# Mutating a minibinder against a PadR regulator domain

The target was a PadR-type transcription regulator N-terminal domain-containing protein from Planctomycetota. Its site combined helical, strand and loop surfaces, rich in tyrosines and basic side chains. Every structure here, and every gain, loss or tie in binding, was computed rather than measured.

Target sequence: MNLQNWETQLRKGLLEIVILNFLRKGRSHGYEMVRVLKGIEGLEMREGNIYPILSRLQSDGLVSSTTESSQDGPPRKYFELTAKGNSALAEMNAHWDKIVLSIERVRGK

Starting binder, 66 residues: MSIIEQAKKLFEENKKYWDKNRDIFLEIAFDAFMDLLEENGVDPDDSDDIWEEFDEYAEEFKKEIS

Modelled complex:
């Protein structure tokens, strides 16, 4: 596995837990997630990184979207966690905490 | 017409929102692109090349308008 492929796969896995935690705070537009997460150093965040993951999370039943009408513009789509998504996120965060501790134990020396 | 060309056309059709709010325009355009992929049976999560090309088009569009 070359380094670029490793970094790509790592980011794709990390973006899932990042997006789910973002949505835990409240429903959001897809592009709002892009705009906010682009400001986080160390994550390569583009529309083409986030939207495909949103699609997969929807397909898996962890995220749902609804379309809200607008008086002065086109309908706008919101994404939010499902009940299944909230449960999965709690387990993912707990597992992430264990992974972080394990990696630091090895790196610390 | 290719999926990417259809996506670019969707950008052009919605550019009237650009002058009012660039973020809303981009939101609409990218939401529509995701819907377009799904409507054509293309898995958005299995179309990295298409996303990369569309991302580049959108960045050029943003530079031209700003």
């Amino acid at each position: 596995m070359n380094l670029q492929n490793w970094e790509t796969q790592l980011r794709k896995g990390l973006l899932e837990i990042v997006i789910l935690n973002f949505l835990r705070k409240g429903r959001s537009h897809g592009y709002e997630m892009v705009r906010v997460l682009k400001g986080i150093e160390g994550l390569e965040m583009r529309e083409g990184n986030i939207y495909p993951i949103l699609s997969r999370l929807q397909s898996d039943g962890l995220v749902s979207s609804t379309t809200e009408s607008s008086q002065d513009g086109p309908p706008r789509k919101y994404f939010e966690l499902t009940a299944k998504g909230n449960s999965a996120l709690a387990e993912m965060n707990a597992h992430w905490d264990k992974i972080v501790l394990s990696i630091e134990r090895v790196r610390g020396k | 017409m290719s999926i990417i060309e259809q996506a670019k056309k969707l950008f052009e059709e919605n550019k009237k929102y650009w002058d009012k709010n660039r973020d809303i325009f981009l939101e609409i355009a990218f939401d529509a692109f995701m819907d377009l992929l799904e409507e054509n049976g293309v898995d958005p999560d299995d179309s990295d090349d298409i996303w990369e090309e569309f991302d580049e088009y959108a960045e050029e569009f943003k530079k031209e308008i700003s």

Mutations were made in the binder, and residues belong to the binder unless assigned to the target.

## Trial 1: Glu27Lys + Glu56His

Glu27, in helix 2, contacted target His29 and Tyr31 and formed a salt bridge with target Arg76. Glu56, in helix 3, grazed target Arg46. The mutations rendered the binder far less sticky in the prediction. No reliable bound arrangement emerged; placing lysine beside an arginine plausibly turned attraction into repulsion.

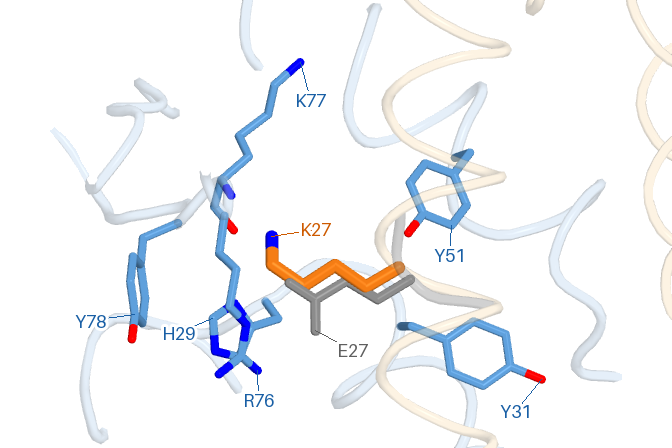
Glu27Lys overlaid on the earlier pose near target His29, Tyr31 and Arg76, with the old side chain gray, the new one orange and target residues blue. In every panel, a dashed line is a polar contact in that particular model; the text counts only contacts that most of the models share.

## Trial 2: Met34Val + Glu38Leu

In helix 2, Met34 lay against target Tyr51, Ser55 and Phe79, and Glu38 hydrogen-bonded to target Ser55. The computed effect on binding was essentially null. Valine reached only target Tyr51 and leucine made no lasting contact, suggesting that the lost interactions contributed little.

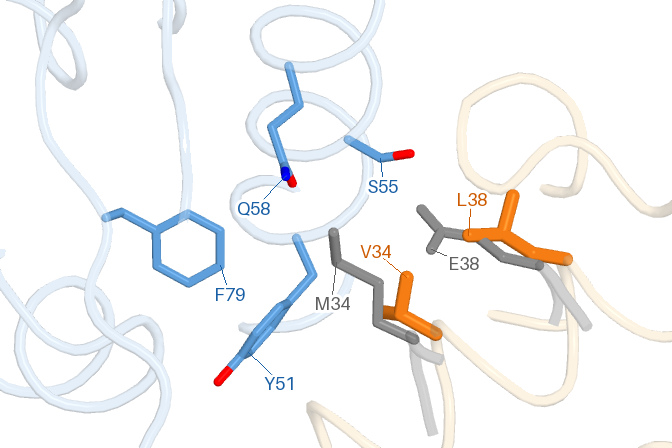
Met34Val + Glu38Leu with target Tyr51, Ser55, Gln58 and Phe79.

## Trial 3: Met34Ala + Lys62Met

Met34 was shortened further, while helix 3 lost Lys62, which hydrogen-bonded to target Tyr31 and paired with target Glu47. According to the prediction, the binder was no better or worse at holding the target. Alanine scarcely reached the surface and Met62 disengaged. Removing a positive charge near target Lys38 may have offset the losses.

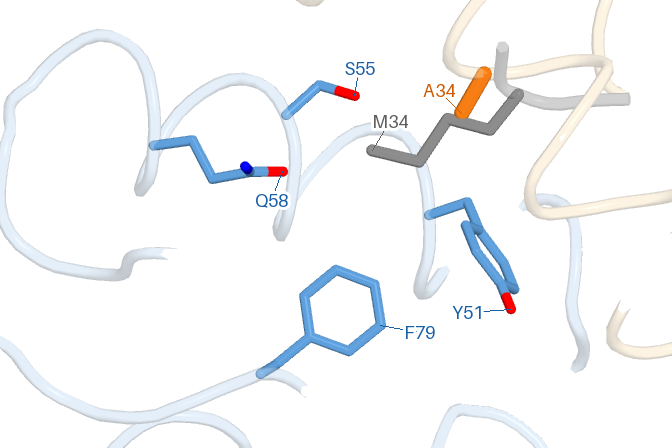
Met34Ala with target Tyr51, Ser55, Gln58 and Phe79.

## Trial 4: Asp31Phe + Asp55Gln

Asp31, in helix 2, hydrogen-bonded to target Tyr51 and touched target Lys77. Asp55, in helix 3, paired with target Arg46. Carrying both mutations, the binder formed a weaker modelled interaction than the running best. Phe31 lay against target Pro75, Arg76 and Lys77, while Gln55 kept only a hydrogen bond to the target Gly48 backbone. The new packing apparently did not repay the lost polar contacts.

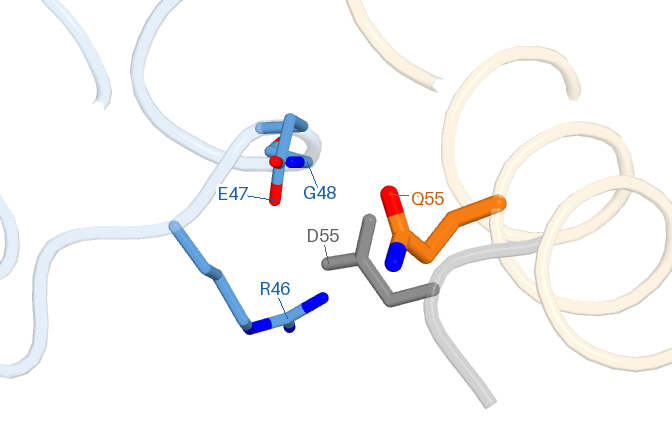
Asp55Gln with target Arg46, Glu47 and Gly48.

## Trial 5: Asp45Glu + Phe54Leu

Loop residue Asp45 formed salt bridges with target Lys12 and Arg56 and touched target Pro52. Phe54, in helix 3, had no regular target contact. The variant was predicted to bind more strongly and became the running best. Glu45 only brushed target Arg56, which now paired with Asp48, and Leu54 stayed off the interface. Asp31 gained a hydrogen bond to the target Lys77 backbone. These rearrangements may have helped, but neither mutation could be credited alone.

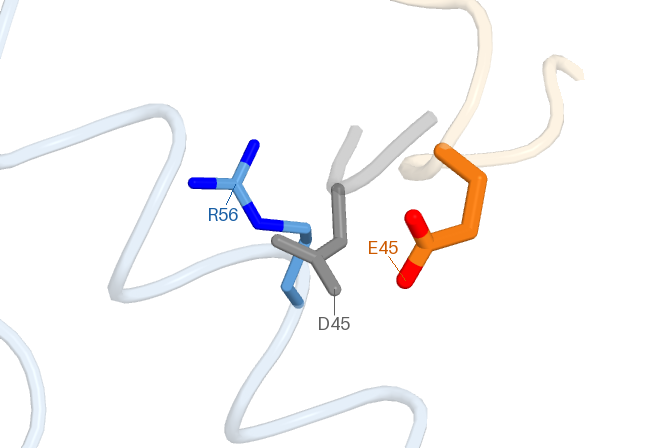
Asp45Glu near target Arg56, with the old binder overlaid on the new pose.

## Trial 6: Asp35Ser + Glu45Leu

Asp35, in helix 2, formed a salt bridge with target Lys77, and Glu45 lightly touched target Arg56. The pair left the binder far less sticky in the calculation, with no dependable pose. Removing two acids facing basic residues probably eroded the charge complementarity.

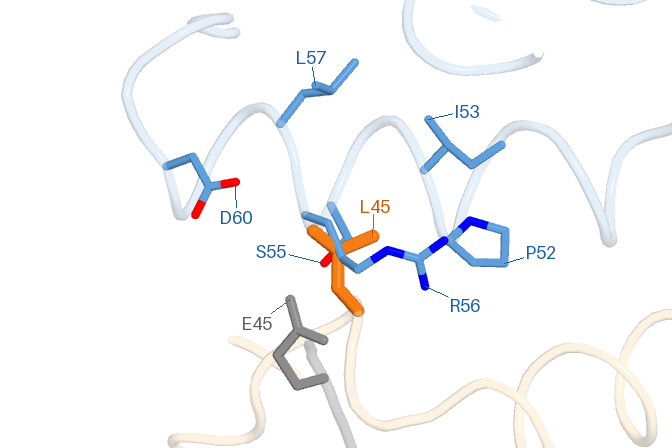
Glu45Leu overlaid on the earlier pose near target Pro52, Ser55, Arg56 and Asp60.

## Trial 7: Glu27Tyr + Asp48Leu

Glu27 paired with target Arg76 and rested on target Tyr31, while Asp48, in helix 3, paired with target Arg56. The predicted effect on binding was unfavorable. Tyr27 retained both neighbors and hydrogen-bonded to target Arg76, and Leu48 met target Pro52. Neutral contacts seemed a poor substitute for the two salt bridges.

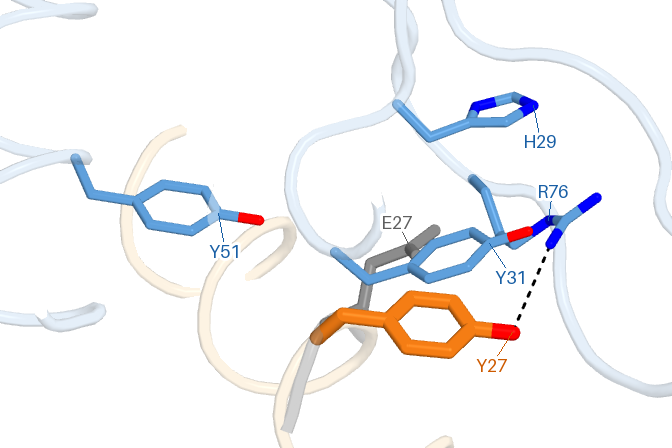
Glu27Tyr with target His29, Tyr31, Tyr51 and Arg76.

## Trial 8: Tyr17Glu + Asp48Asn

Tyr17, in helix 1, leaned on target Pro74, and Asp48 held target Arg56. By the prediction, the mutations made the binder worse at holding the target. Neither new residue maintained a contact, the binder shifted, and Asp31 lost its hydrogen bonds. Asparagine resembles aspartate but lacks its charge, which may have loosened the anchorage.

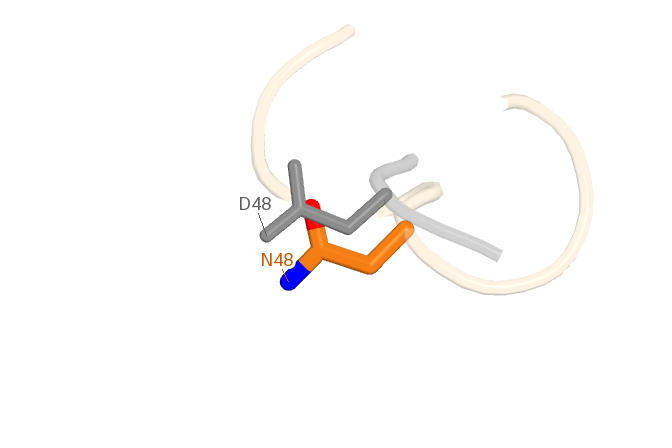
Asp48Asn with the old binder overlaid on the new pose and no target residue close enough to draw.

## Trial 9: Asp23Arg + Glu27Phe

Loop residue Asp23 and Glu27 both touched target Tyr31, with Glu27 also bridging to target Arg76. The computed interaction was weaker than that of the running best. Phe27 spread across target Gly30, Tyr31, Val34, Glu47 and Tyr51, but could form no salt bridge, and Arg23 approached the like charge of target Lys38. Electrostatics likely outweighed the broader packing.

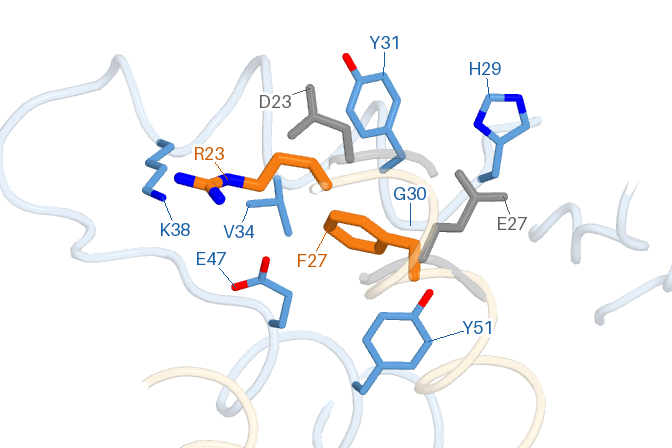
Asp23Arg + Glu27Phe with target Tyr31, Val34, Lys38, Glu47 and Tyr51.

## Trial 10: Ile24Val + Leu26Ile

In the loop before helix 2, Ile24 and Leu26 sat at the interface edge, grazing target Arg76 and Glu47, respectively. The variant was expected to bind less strongly than the running best. Both replacements packed more fully against those same partners, so the contacts did not explain the decline.

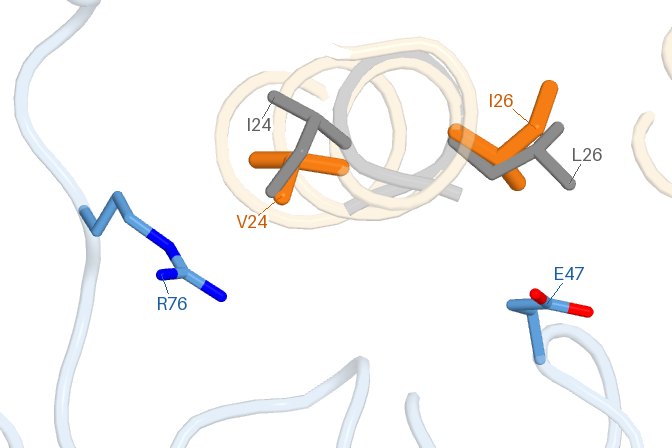
Ile24Val + Leu26Ile with target Glu47 and Arg76.

## Trial 11: Met34Gln + Pro44Leu

Met34 covered target Tyr51, Leu54, Ser55 and Phe79, and loop residue Pro44 met target Ser55, Arg56 and Ser59. The mutations left predicted stickiness about unchanged. Gln34 hydrogen-bonded to target Ser55, Gln58 and Lys77, and Leu44 kept most of the proline's contacts. The new bonds may have balanced lost packing and the loss of the Asp48 and Glu59 salt bridges.

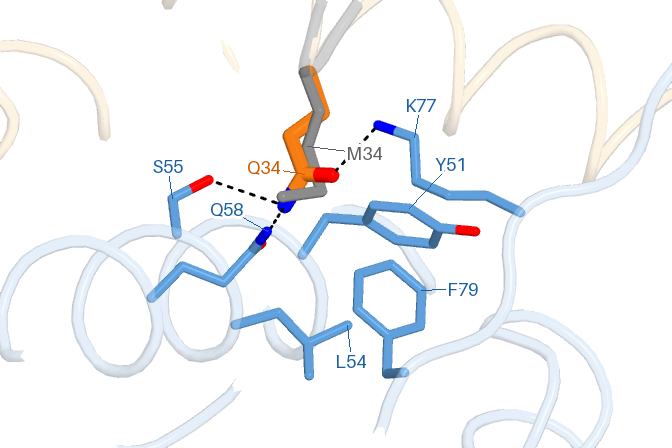
Met34Gln with target Tyr51, Ser55, Gln58, Lys77 and Phe79.

## Trial 12: Asp23Glu + Glu27Asp

These swaps changed the lengths of two acids touching target Tyr31, including the partner of target Arg76. Their modelled effect on binding was unfavorable. Glu23 gained a salt bridge with target Arg35, while Asp27 kept its own and hydrogen-bonded to the backbone of target Gly30 and Tyr31. The cost may have arisen elsewhere, since Asp31 lost its bond to target Tyr51 and Met34 left target Phe79.

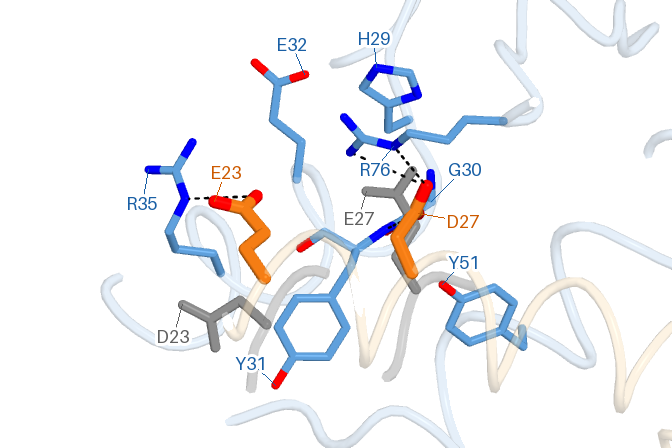
Asp23Glu + Glu27Asp with target Gly30, Tyr31, Arg35 and Arg76.

## Trial 13: Tyr17Asp + Asp31Asn

Tyr17 rested on target Pro74, and Asp31 hydrogen-bonded to target Tyr51 and the target Lys77 backbone. According to the prediction, the variant was far better at holding the target, and it became the running best. Asp17 made no lasting contact and Asn31 simply lay against target Lys77. However, Asn21 and Ile24 now met target Pro74, and Ile24 also met target Arg76. A closer fit to this loop may have contributed, although the two mutations were not separated.

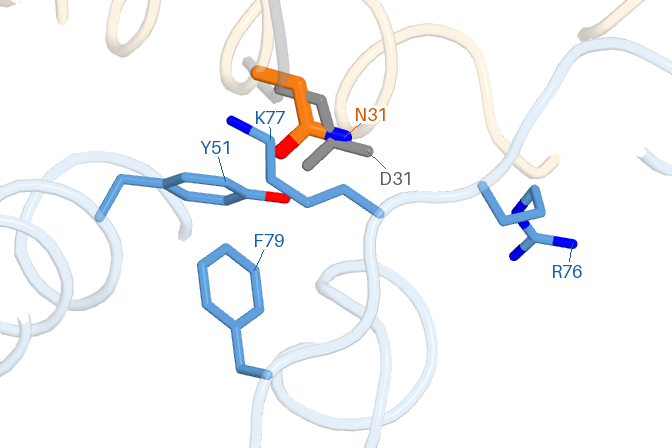
Asp31Asn with target Tyr51, Arg76, Lys77 and Phe79.

## Trial 14: Phe30Tyr + Glu38Tyr

Phe30, in helix 2, nestled against target Glu47, Gly48 and Tyr51, while Glu38 skimmed target Gln58. With both tyrosines, the modelled interaction was much weaker than that of the running best. Tyr30 lost target Gly48 and Tyr38 found no partner. The added hydroxyl at position 30 may have fitted poorly in a snug space.

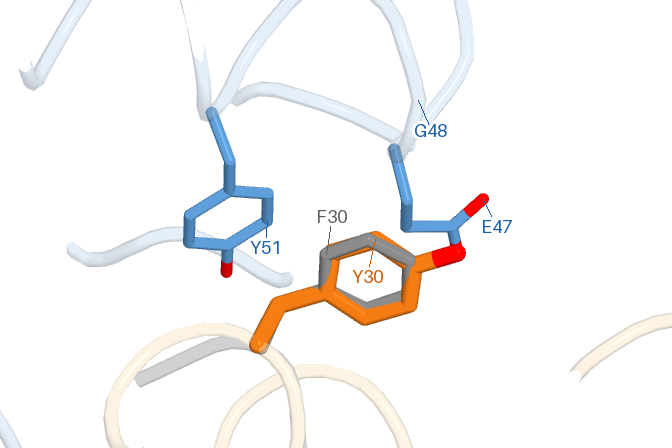
Phe30Tyr with target Glu47, Gly48 and Tyr51.

## Trial 15: Glu27Asp + Asp48Glu

Glu27 now touched target His29, Tyr31 and Arg76, and Asp48 paired with target Arg56. The variant appeared, computationally, to bind far less strongly. Asp27 kept its salt bridge and hydrogen-bonded to target Tyr51 but left target His29, while Glu48 switched to target Lys12. Both charges were preserved, suggesting that reach also mattered.

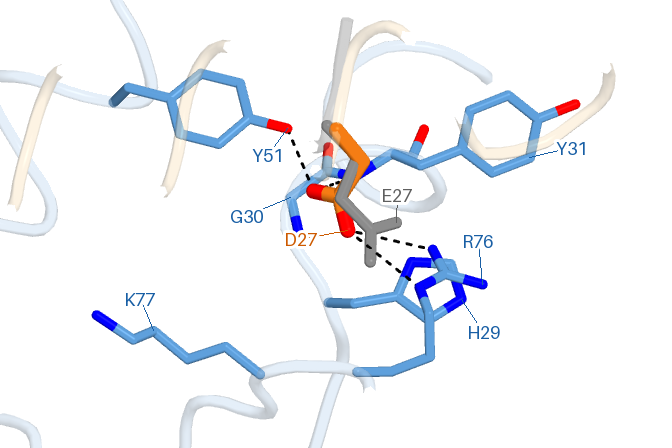
Glu27Asp with target His29, Gly30, Tyr31, Tyr51 and Arg76.

## Trial 16: Glu27Asp + Phe30Tyr

This combination altered neighbors on helix 2: Glu27, paired with target Arg76, and Phe30, seated against target Glu47, Gly48 and Tyr51. It rendered the binder much less sticky in the model. Asp27 again left target His29, Tyr30 left target Gly48, and Asn21 released target Pro74. Small changes here seemingly disturbed the surrounding fit.

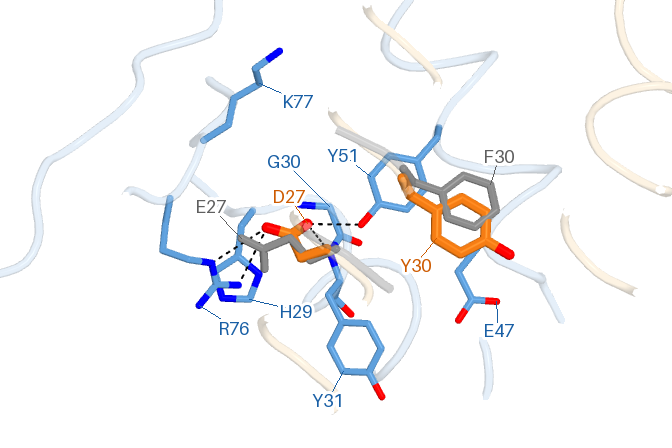
Glu27Asp + Phe30Tyr with target His29, Tyr31, Glu47, Tyr51 and Arg76.

## Trial 17: Phe30Tyr + Glu56Asp

Phe30, beside target Gly48, was mutated along with Glu56, which had no persistent target contact. The computed effect on binding was strongly unfavorable. Asp56 gained a salt bridge with target Arg46, but Tyr30 again lost target Gly48 and Asp48 lost target Arg56. The new ion pair apparently could not compensate.

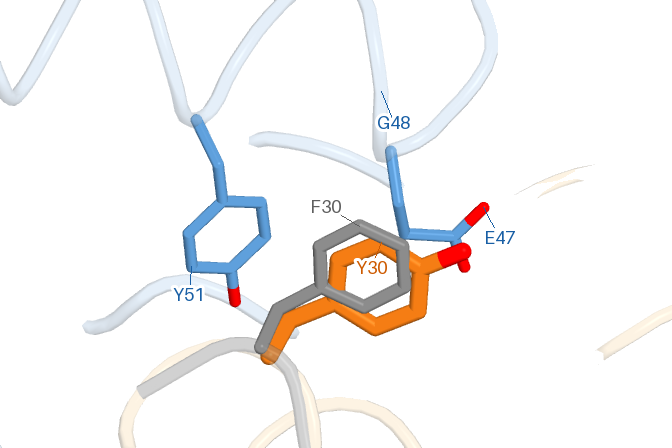
Phe30Tyr beside target Glu47, Gly48 and Tyr51.

## Trial 18: Ile28Trp + Met34Val

Ile28, in helix 2, touched target Pro74, and Met34 spanned target Tyr51, Leu54, Ser55 and Phe79. The binder was predicted to be worse at holding the target. Trp28 still met the proline and Val34 kept only target Tyr51, but the pose moved and Asn21 lost target Pro74. Because Met34Val had been tolerated earlier, the bulky tryptophan was the likelier cause, though the background had changed.

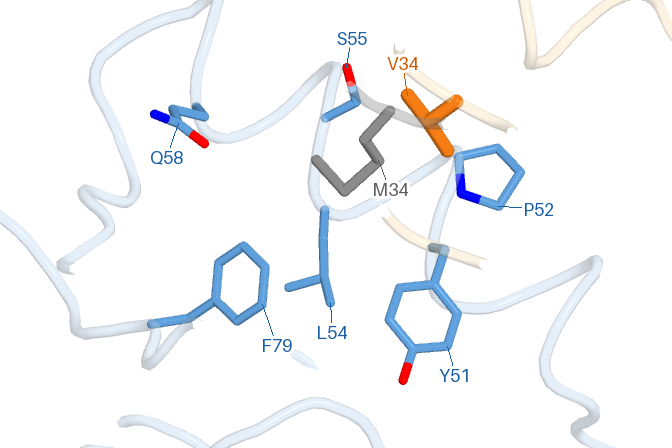
Met34Val with target Tyr51, Leu54, Ser55 and Phe79.

## Trial 19: Lys20Arg + Phe30Tyr

Lys20, in helix 1, lay off the interface, whereas Phe30 contacted target Glu47, Gly48 and Tyr51. The predicted interaction was far weaker than that of the running best. Arg20 also stayed clear of the target, and Tyr30 once more lost target Gly48. Although never tested alone, Phe30Tyr accompanied a large computed loss with every partner mutation, strongly implicating the hydroxyl.

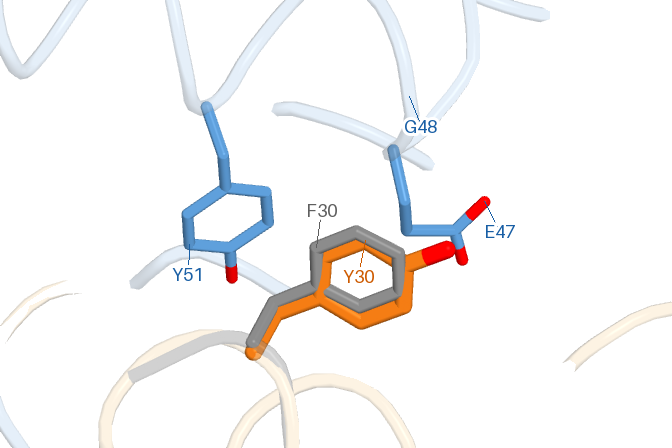
Phe30Tyr next to target Glu47, Gly48 and Tyr51.

## The resulting design

The overall best came from trial 13 and carried Tyr17Asp + Asp31Asn + Asp45Glu + Phe54Leu. It had a confidently modelled interface and was predicted to bind far better than the starting design.

Final binder: MSIIEQAKKLFEENKKDWDKNRDIFLEIAFNAFMDLLEENGVDPEDSDDIWEELDEYAEEFKKEIS

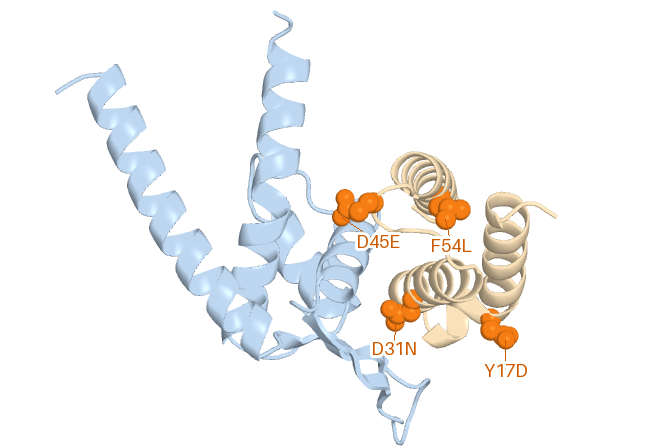
The final complex, with the target pale blue, the binder pale orange and side chains that differ from the start as orange spheres.

## What the target wants

The predictions favored an interface built around helix 2, with phenylalanine at position 30 against target Glu47, Gly48 and Tyr51, and glutamate at 27 reaching target His29, Tyr31 and Arg76. Asn21, Ile24 and Ile28 fitted around target Pro74, and Trp51 covered target Tyr51 and Pro52. The best design also held acids opposite the target's basic residues: Asp35 at Lys77, Asp48 at Arg56, and Asp55 and Glu59 at Arg46.

Asp17 with Asn31, and Glu45 with Leu54, were favored as pairs. Position 34 accepted small, hydrophobic or polar side chains in some combinations. The predictions argued against tyrosine at 30, any tested replacement of Glu27 or Asp48, and probably tryptophan at 28, although all were examined alongside a second mutation. Extra contacts alone were an unreliable guide to predicted binding.